The target is a bacterial transglycosylase SLT domain-containing protein, possibly a single domain of it: MLTAVITVTGAASISTTPIAYGQITEETVRAEKVAISDTESIVREYFKDIPVMVQVARCESTFRHDLSDGSVLQGKVDPADTGVMQINKRYHESTAIKLGLDLENIHDNMAYARYLYENQGTQPWSASRPCWGNTVAYGG

The starting design is a 69-residue minibinder: QELTPEERREEWIIEVVNQYMALENALYESGAATQEELDENDKMFDEFVKQHPEPDDEAFEKFMASLVR

Structure prediction before any mutation:
């Protein structure tokens, strides 16, 4: 159970001494803004030329790929949907292998999503269109 | 064209997943939840779905309310 500390909080700010209660209270009660995640930054840089795909990632995964327990995000409806762009491994694993891409690696996940986008546009993510389709892409 | 019981369950799962994910996105964008809390919510949601093999909107509403508090 305590392993979550390693990946989520430890990445950002572990310079601290043992936490005084006041410091805990301030940080836990007033997490007004968590800095954008490393994953969100990675997605925004990779898809800066295709802003709608940043919105697809937001809607499909909330910008999550490697979870705090060390696993890779799986789909809530279909566990074969994998990672930040929710690429279905059942349908796509063989093609990903031919392209030299590992769908469990975040960069390869996004590269495969770009491959799909270049061939089919946003059609592979049509089920989440109610989330991203009405949102004008914020630069990104 | 009437949905079979299996098709109704699948539609219900998609509907609750969409609502759950919309809540998660809102929590992330507002800064109200840390990534660790979002990952914990995912585990609770996965368990909720396992515990409800049949559609149960009342149980889902209670589950969602528990995440806001």
């Amino acid at each position: 159970m305590l392993t979550a500390v390693i990946t989520v909080t430890g990445a950002a700010s572990i310079s601290t001494t043992p936490i005084a209660y006041g410091q805990i209270t301030e940080e836990t009660v007033r997490a007004e803004k968590v800095a954008i995640s490393d994953t969100e930054s990675i997605v925004r840089e990779y898809f800066k030329d295709i802003p709608v795909m940043v919105q697809v990632a937001r809607c499909e995964s909330t910008f999550r790929h490697d979870l705090s327990d060390g696993s890779v995000l799986q789909g809530k409806v279909d566990p074969a949907d994998t990672g930040v762009m929710q690429i279905n491994k059942r349908y796509h694993e063989s093609t990903a292998i031919k392209l030299g891409l590992d769908l469990e690696n975040i960069h390869d996940n996004m590269a495969y999503a770009r491959y799909l986008y270049e061939n089919q546009g946003t059609q592979p993510w049509s089920a989440s269109r109610p989330c991203w389709g009405n949102t004008v892409a914020y630069g990104g | 064209q009437e949905l079979t019981p299996e098709e109704r369950r699948e539609e219900w799962i998609i509907e609750v997943v969409n609502q759950y994910m919309a809540l998660e996105n809102a929590l992330y964008e507002s800064g109200a939840a840390t990534q660790e809390e979002l990952d914990e919510n995912d585990k609770m949601f996965d368990e909720f779905v396992k515990q409800h093999p049949e559609p149960d909107d009342e149980a889902f509403e209670k589950f969602m309310a528990s995440l806001v508090r």

The site combines helical target residues, including Glu40, Arg58 and Glu60, with loops around Ser37 and between Thr62 and Val77. On binder helix 1, Ile14, Val17 and Met21 lie against the target's Val77, Lys76 and Glu60. Binder Asn25 hydrogen-bonds to target Arg58 and Thr62, and binder Tyr28 to target Ser37 and Glu40. Salt bridges link the binder's Glu24 and Glu29 on helix 1, and Asp39, Asp42 and Lys43 on helix 2, to charged residues across the site.

All structures here are predicted, and every binding outcome is computed from them rather than measured. Each mutant carries swaps in the parent, the best binder up to that point.

## L38M+K43Q

With L38M+K43Q, predicted binding worsens. On helix 2, Met38 keeps leucine's contact with target Arg64 and adds Thr62, but neutral Gln43 gives up the salt bridge to target Asp69, and the binder shifts. The lost charge pair may be responsible, though neither swap is tested alone.

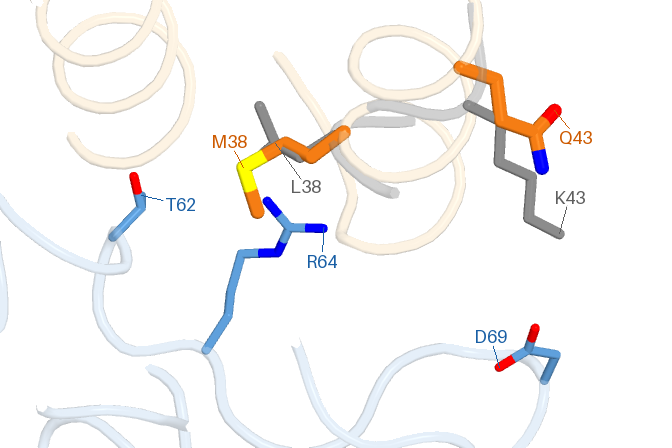
L38M+K43Q, with old side chains in gray, new ones in orange, and target Thr62, Arg64 and Asp69 in blue. Only one of the repeated predictions is pictured each time, with dashes for its possible hydrogen bonds; the description keeps to bonds found in a majority of the models.

## G31Y

G31Y reads as a large loss in predicted affinity. The binder's loop residue Gly31 has no steady target contact, and with tyrosine there the binder cannot be placed reliably. The loop may need glycine's backbone freedom, or lack room for a ring.

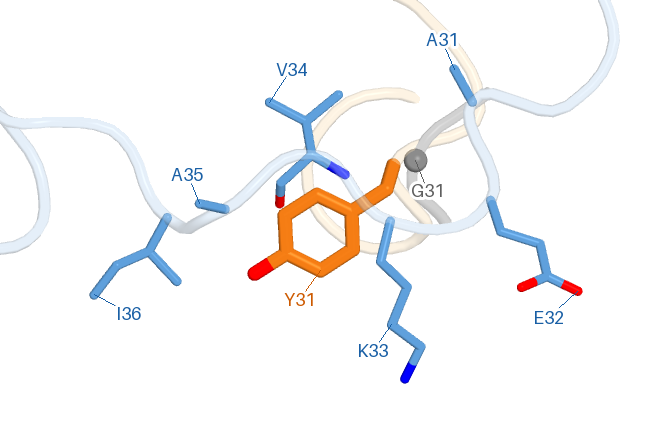
G31Y overlaid on the parent's pose, beside target residues Ala31 to Ile36.

## N25A+E36K

Computed against the parent, N25A+E36K is negative for binding. Binder Asn25 hydrogen-bonds to target Thr62 and the Arg58 backbone, whereas alanine only grazes them. Lys36 on helix 2 adds just a faint contact with target Ser68, so the missing amide is the likelier cause.

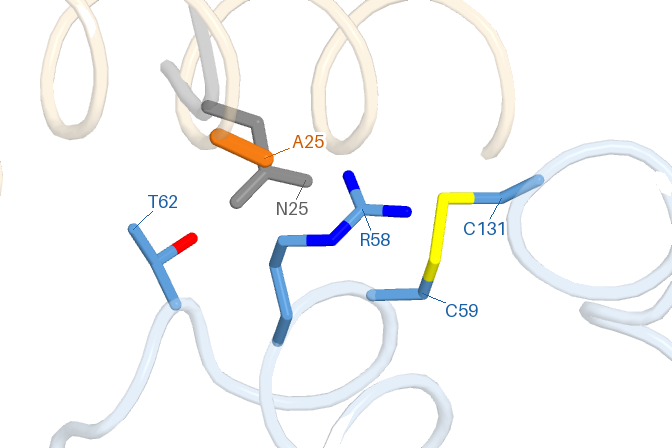
N25A with target Arg58, Cys59, Thr62 and Cys131.

## E29D

Upon E29D, the complex is predicted to form more readily. The shorter acid on helix 1 keeps the salt bridge to target Arg58. Binder Tyr20 gains packing against target Lys76 as binder Asp42 loses it, and binder Tyr28 settles against target Ser37. Aspartate may let the helix sit more snugly. This mutant becomes the parent.

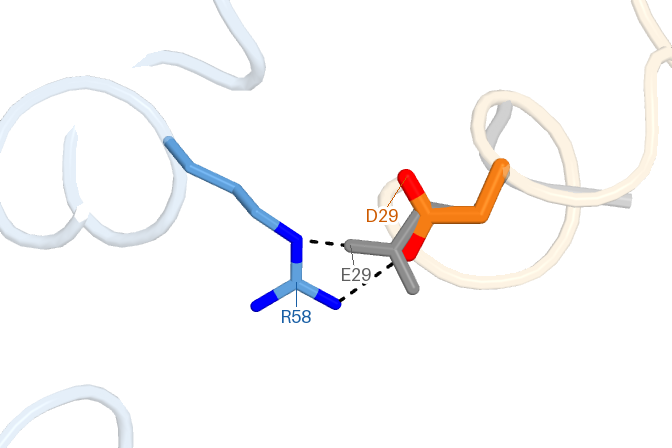
E29D with target Arg58.

## E24L

If E24L is built into the parent, the target is expected to find it a looser partner. Glu24 on helix 1 forms a salt bridge with target Arg64, while leucine only brushes that residue and Thr62. A hydrophobic side chain apparently cannot make up for the charge pair.

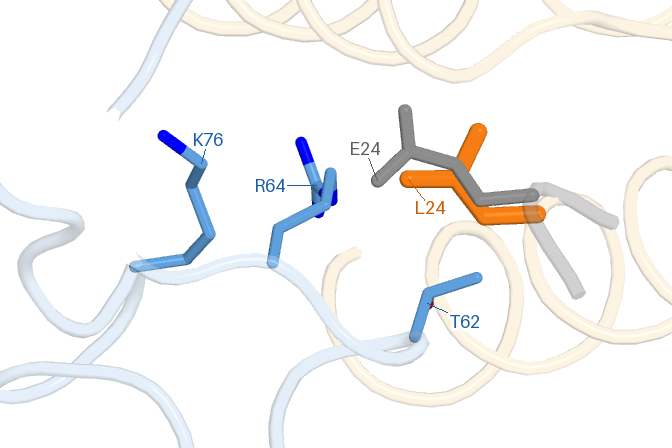
E24L with target Thr62, Arg64 and Lys76.

## E24L+D39W

With E24L+D39W, modelled binding worsens sharply, and no dependable arrangement emerges. Both original acids pair with target Arg64, and Asp39 on helix 2 also rests on target Leu67 and hydrogen-bonds to Ser68. Since E24L alone costs less, tryptophan seems to add damage, plausibly by replacing these polar links with bulk.

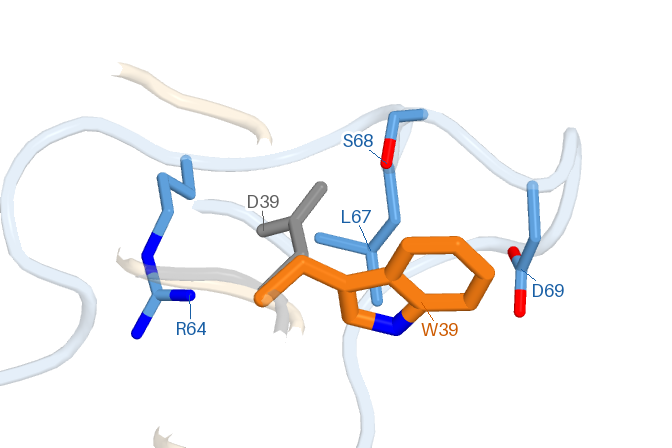
D39W overlaid on the parent's pose, with target Arg64, Leu67, Ser68 and Asp69.

## Y28F

For Y28F, the prediction is a large loss in affinity. The ring on helix 1 still lies against target Glu40, Thr62 and Phe63, but the hydrogen bonds to Ser37 and Glu40 disappear. Because the swap removes only a hydroxyl, those bonds appear to supply much of tyrosine's value.

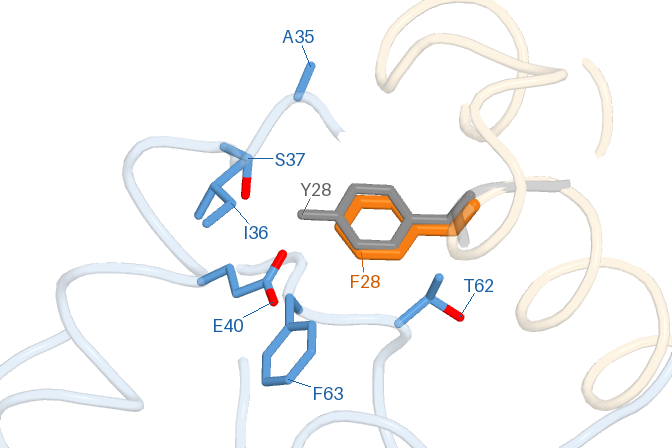
Y28F with target Ser37, Glu40, Thr62 and Phe63.

## E24Q+D42N

Relative to the parent, E24Q+D42N computes as strongly negative for binding. Binder Glu24 pairs with target Arg64, and binder Asp42 with both Arg64 and Lys76. The amide version has no trustworthy placement. Amides keep roughly the same shape, which suggests that charge matters at one or both positions.

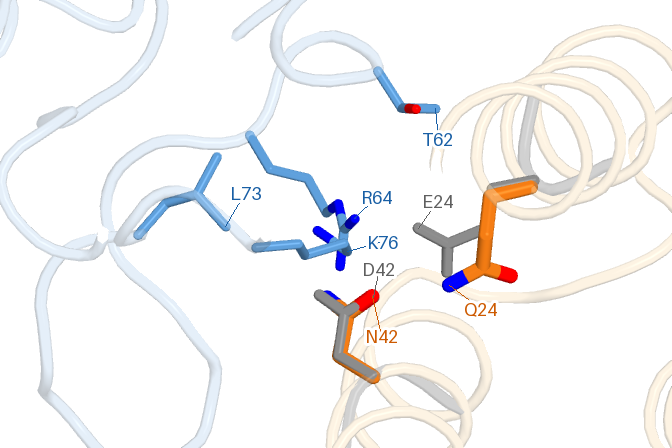
E24Q+D42N overlaid on the parent's pose, with target Thr62, Arg64, Leu73 and Lys76.

## Y28T

Upon Y28T, the modelled complex forms far less readily, and its geometry is uncertain. Threonine has a hydroxyl, but is probably too short to deliver it to target Ser37 and Glu40. It also has no ring to lay against target Thr62 and Phe63.

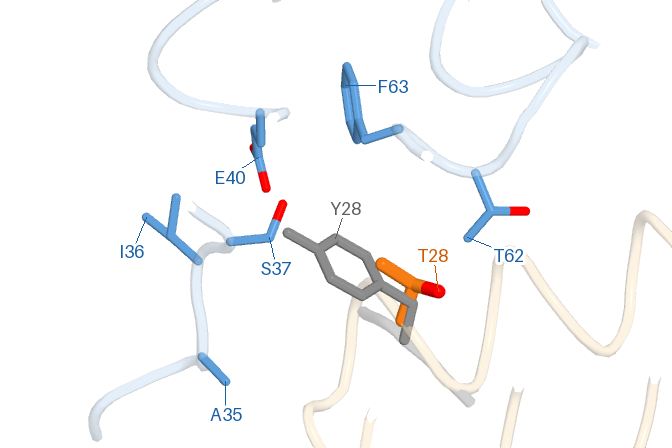
Y28T overlaid on the parent's pose, with target Ser37, Glu40, Thr62 and Phe63.

## D29Y+L38Y

Given D29Y+L38Y, the binder is predicted to be a much looser partner. Large rings replace both the acid that pairs with target Arg58 and the leucine that leans on target Arg64. No reliable complex results, so lost charge and crowding both remain possible causes.

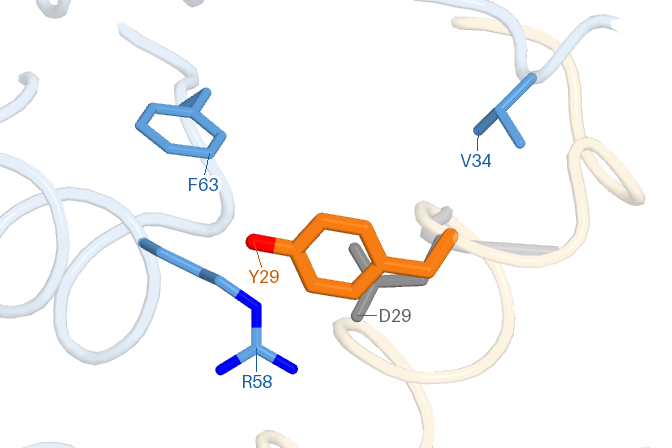
D29Y overlaid on the parent's pose, with target Val34, Arg58 and Phe63.

## L38A+D42E

With L38A+D42E, predicted binding worsens greatly. The binder docks differently: Ala38 loses leucine's contact with target Arg64, and Glu42 pairs with target Lys33 instead of Arg64 and Lys76. Keeping the charge is not enough here, perhaps because leucine's packing or aspartate's shorter reach is also needed.

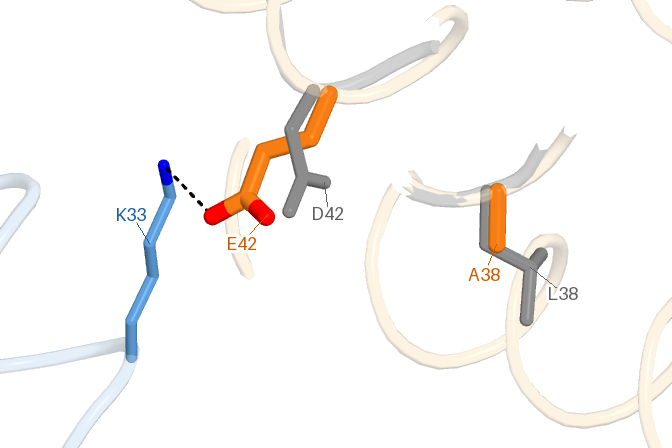
L38A+D42E with target Lys33, the parent overlaid on the mutant's pose.

## E24W

E24W reads as a steep drop in computed affinity. The acid that pairs with target Arg64 is gone, and the binder finds no convincing position. Tryptophan can stack on arginine, but here its bulk may instead compound the loss of charge.

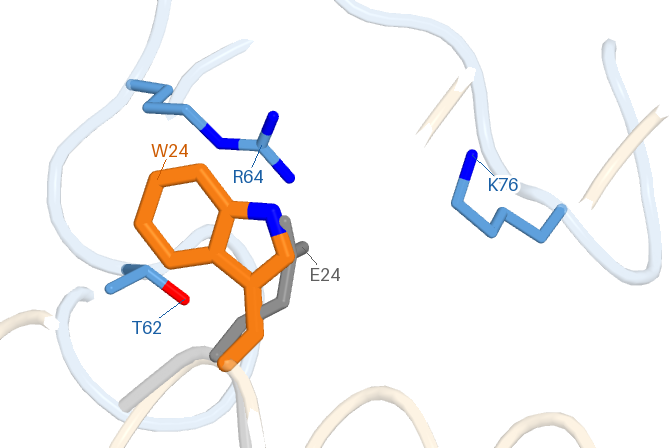
E24W with target Thr62, Arg64 and Lys76.

## E24Y+N25Q

Computed against the parent, E24Y+N25Q is strongly negative for binding. In a different docking arrangement, binder Tyr24 makes no lasting contact, and Gln25 touches target Phe63 instead of hydrogen-bonding to Thr62. Losing that bond, the salt bridge to target Arg64, or both could explain the move.

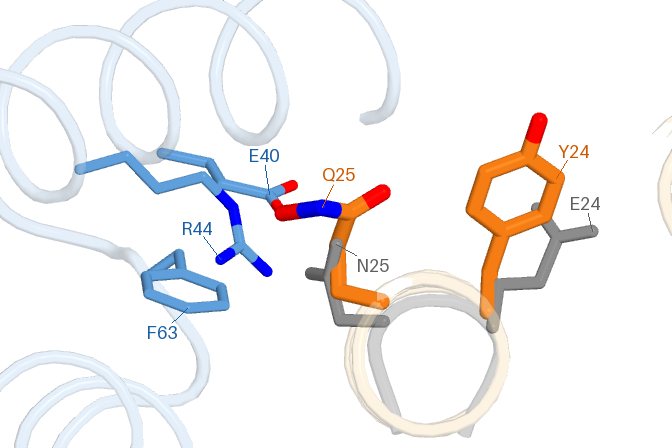
E24Y+N25Q with target Glu40, Arg44 and Phe63, the parent overlaid on the mutant's pose.

## I14W

Upon I14W, the complex is predicted to form about as readily. Ile14 on helix 1 only skims target Val77 in the parent, while tryptophan rests against it. Binder Leu38 and Asp42 also gain contacts, and the structure does not explain why these additions bring no clear benefit. The parent keeps Ile14.

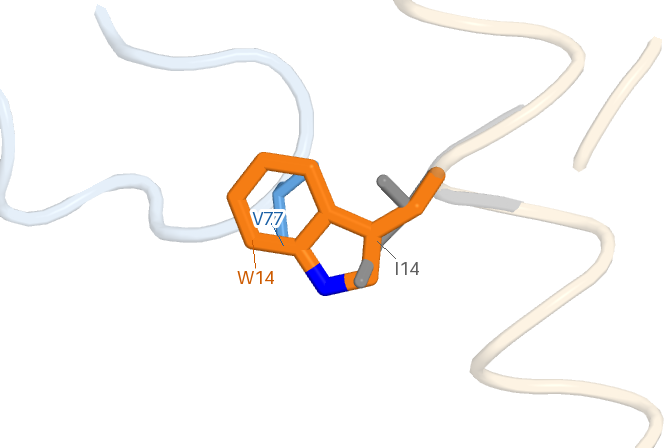
I14W with target Val77, the parent overlaid on the mutant's pose.

## Q35P+E36Q

If Q35P+E36Q is introduced, the target is expected to find the binder a tighter partner. On helix 2, Pro35 gives up glutamine's packing against target Arg64 and its hydrogen bond to the Asp66 backbone, while position 36 still only grazes target Ser68. The backbone of binder Leu38 gains a hydrogen bond to target Arg64. Proline often suits the start of a helix and may help seat this one, although the swaps are not separated. Both join E29D in the parent.

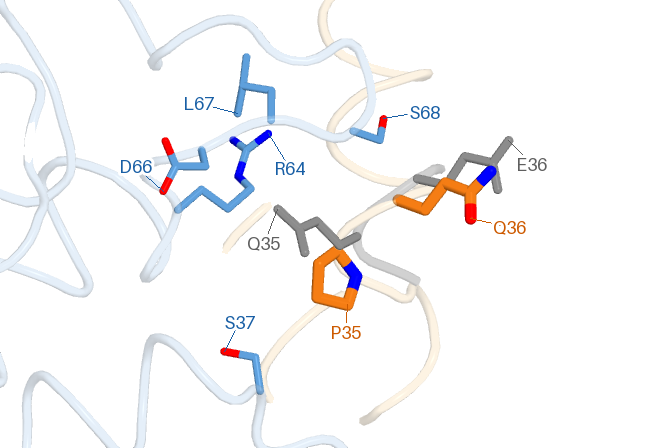
Q35P+E36Q with target Ser37, Arg64, Asp66 and Ser68.

## E24V

With E24V, computed binding worsens markedly. Valine touches target Thr62 but cannot pair with Arg64. The binder shifts, and its Tyr28 loses the hydrogen bond to the target's Ser37 backbone. New contacts, including a salt bridge from binder Asp46 to target Lys76, apparently fail to compensate.

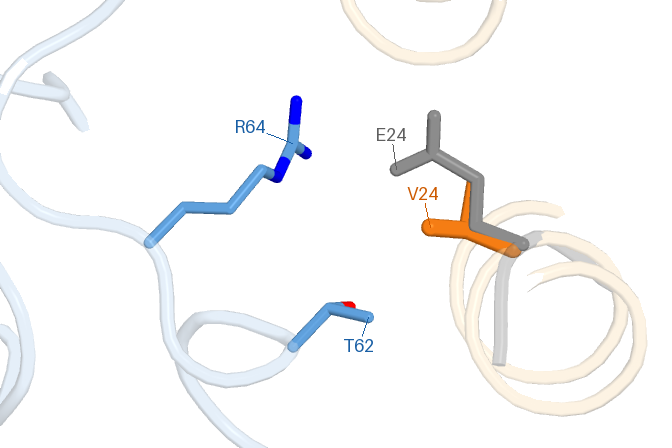
E24V with target Thr62 and Arg64, the parent overlaid on the mutant's pose.

## Y28E+F45Y

For Y28E+F45Y, the prediction is a large loss in affinity, with no well-defined complex. Glutamate removes the binder's Tyr28 ring and could repel target Glu40. The other swaps at position 28 make this the likelier cause, but the effect of adding a hydroxyl to binder Phe45, which lies against target Lys76, is unresolved.

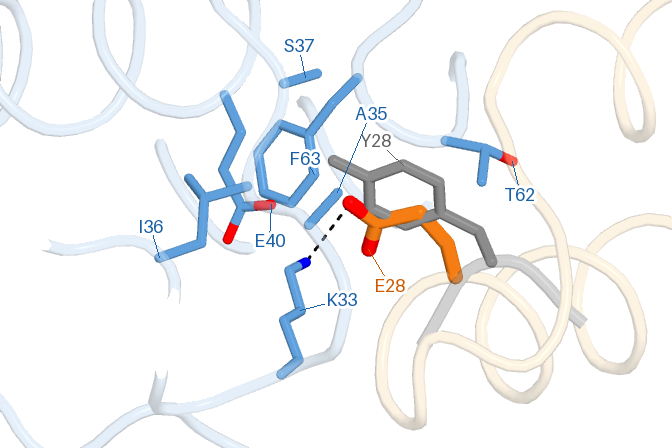
Y28E with target Ala35, Ser37, Glu40, Thr62 and Phe63.

## Y28W

Relative to the parent, Y28W computes as strongly negative for binding. Tryptophan still hydrogen-bonds to target Glu40 and touches Thr62, but loses tyrosine's bonds to Ala35 and Ser37 and its packing against Phe63. The binder shifts, and its Lys43 no longer pairs with target Asp69. The larger ring seems a poor geometric match.

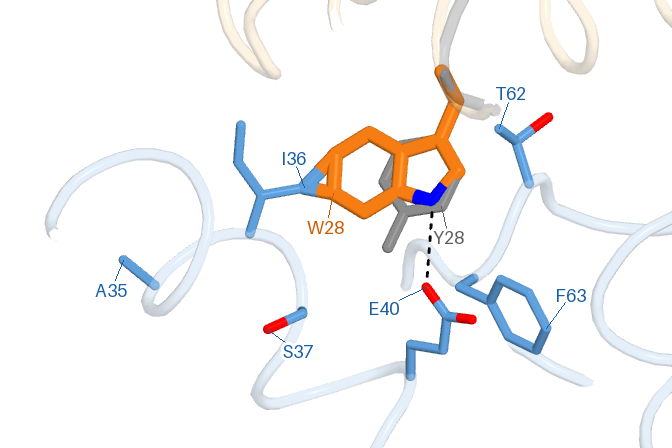
Y28W with target Ala35, Ser37, Glu40, Thr62 and Phe63.

## The final design and the site's preferences

The best design carries E29D+Q35P+E36Q and is predicted, with a confidently modelled interface, to bind far better than the start: QELTPEERREEWIIEVVNQYMALENALYDSGAATPQELDENDKMFDEFVKQHPEPDDEAFEKFMASLVR

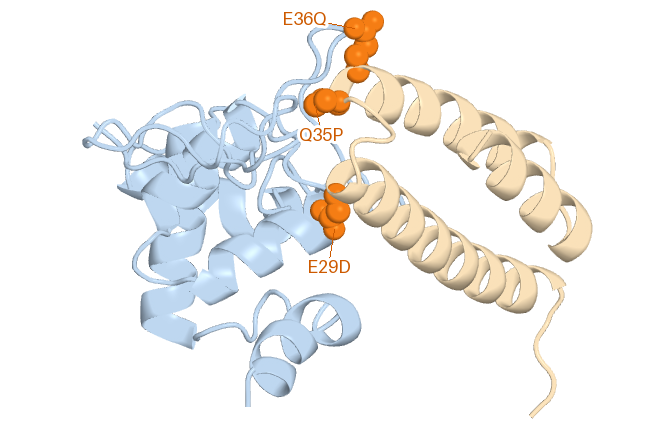
The whole final complex, with the target in pale blue, the binder in pale orange, and the side chains changed by E29D+Q35P+E36Q as orange spheres.

The predictions favor a binder that meets the target's basic residues with acids. Binder Glu24, Asp39 and Asp42 surround target Arg64, with Asp42 also reaching target Lys76. The evidence is firmest for Glu24, where leucine, valine and tryptophan each lower predicted binding. Opposite target Arg58, aspartate is preferred to glutamate at binder position 29.

They also favor tyrosine at binder position 28, with its ring against target Thr62 and Phe63 and hydrogen bonds to Ala35, Ser37 and Glu40. Neither another aromatic ring nor a short hydroxyl side chain stands in for it. Paired swaps give less direct support to binder Asn25 for hydrogen bonding, Leu38 for packing and Lys43 for its salt bridge, and to Pro35 with Gln36 early in helix 2.

The binder's Ile14, Val17, Tyr20, Met21 and Phe45 supply hydrophobic packing around target Lys76 and Val77, although extra bulk at position 14 brings no clear predicted gain. The predictions argue against removing the acids around target Arg64, replacing binder Tyr28, or putting a large ring in place of binder Gly31.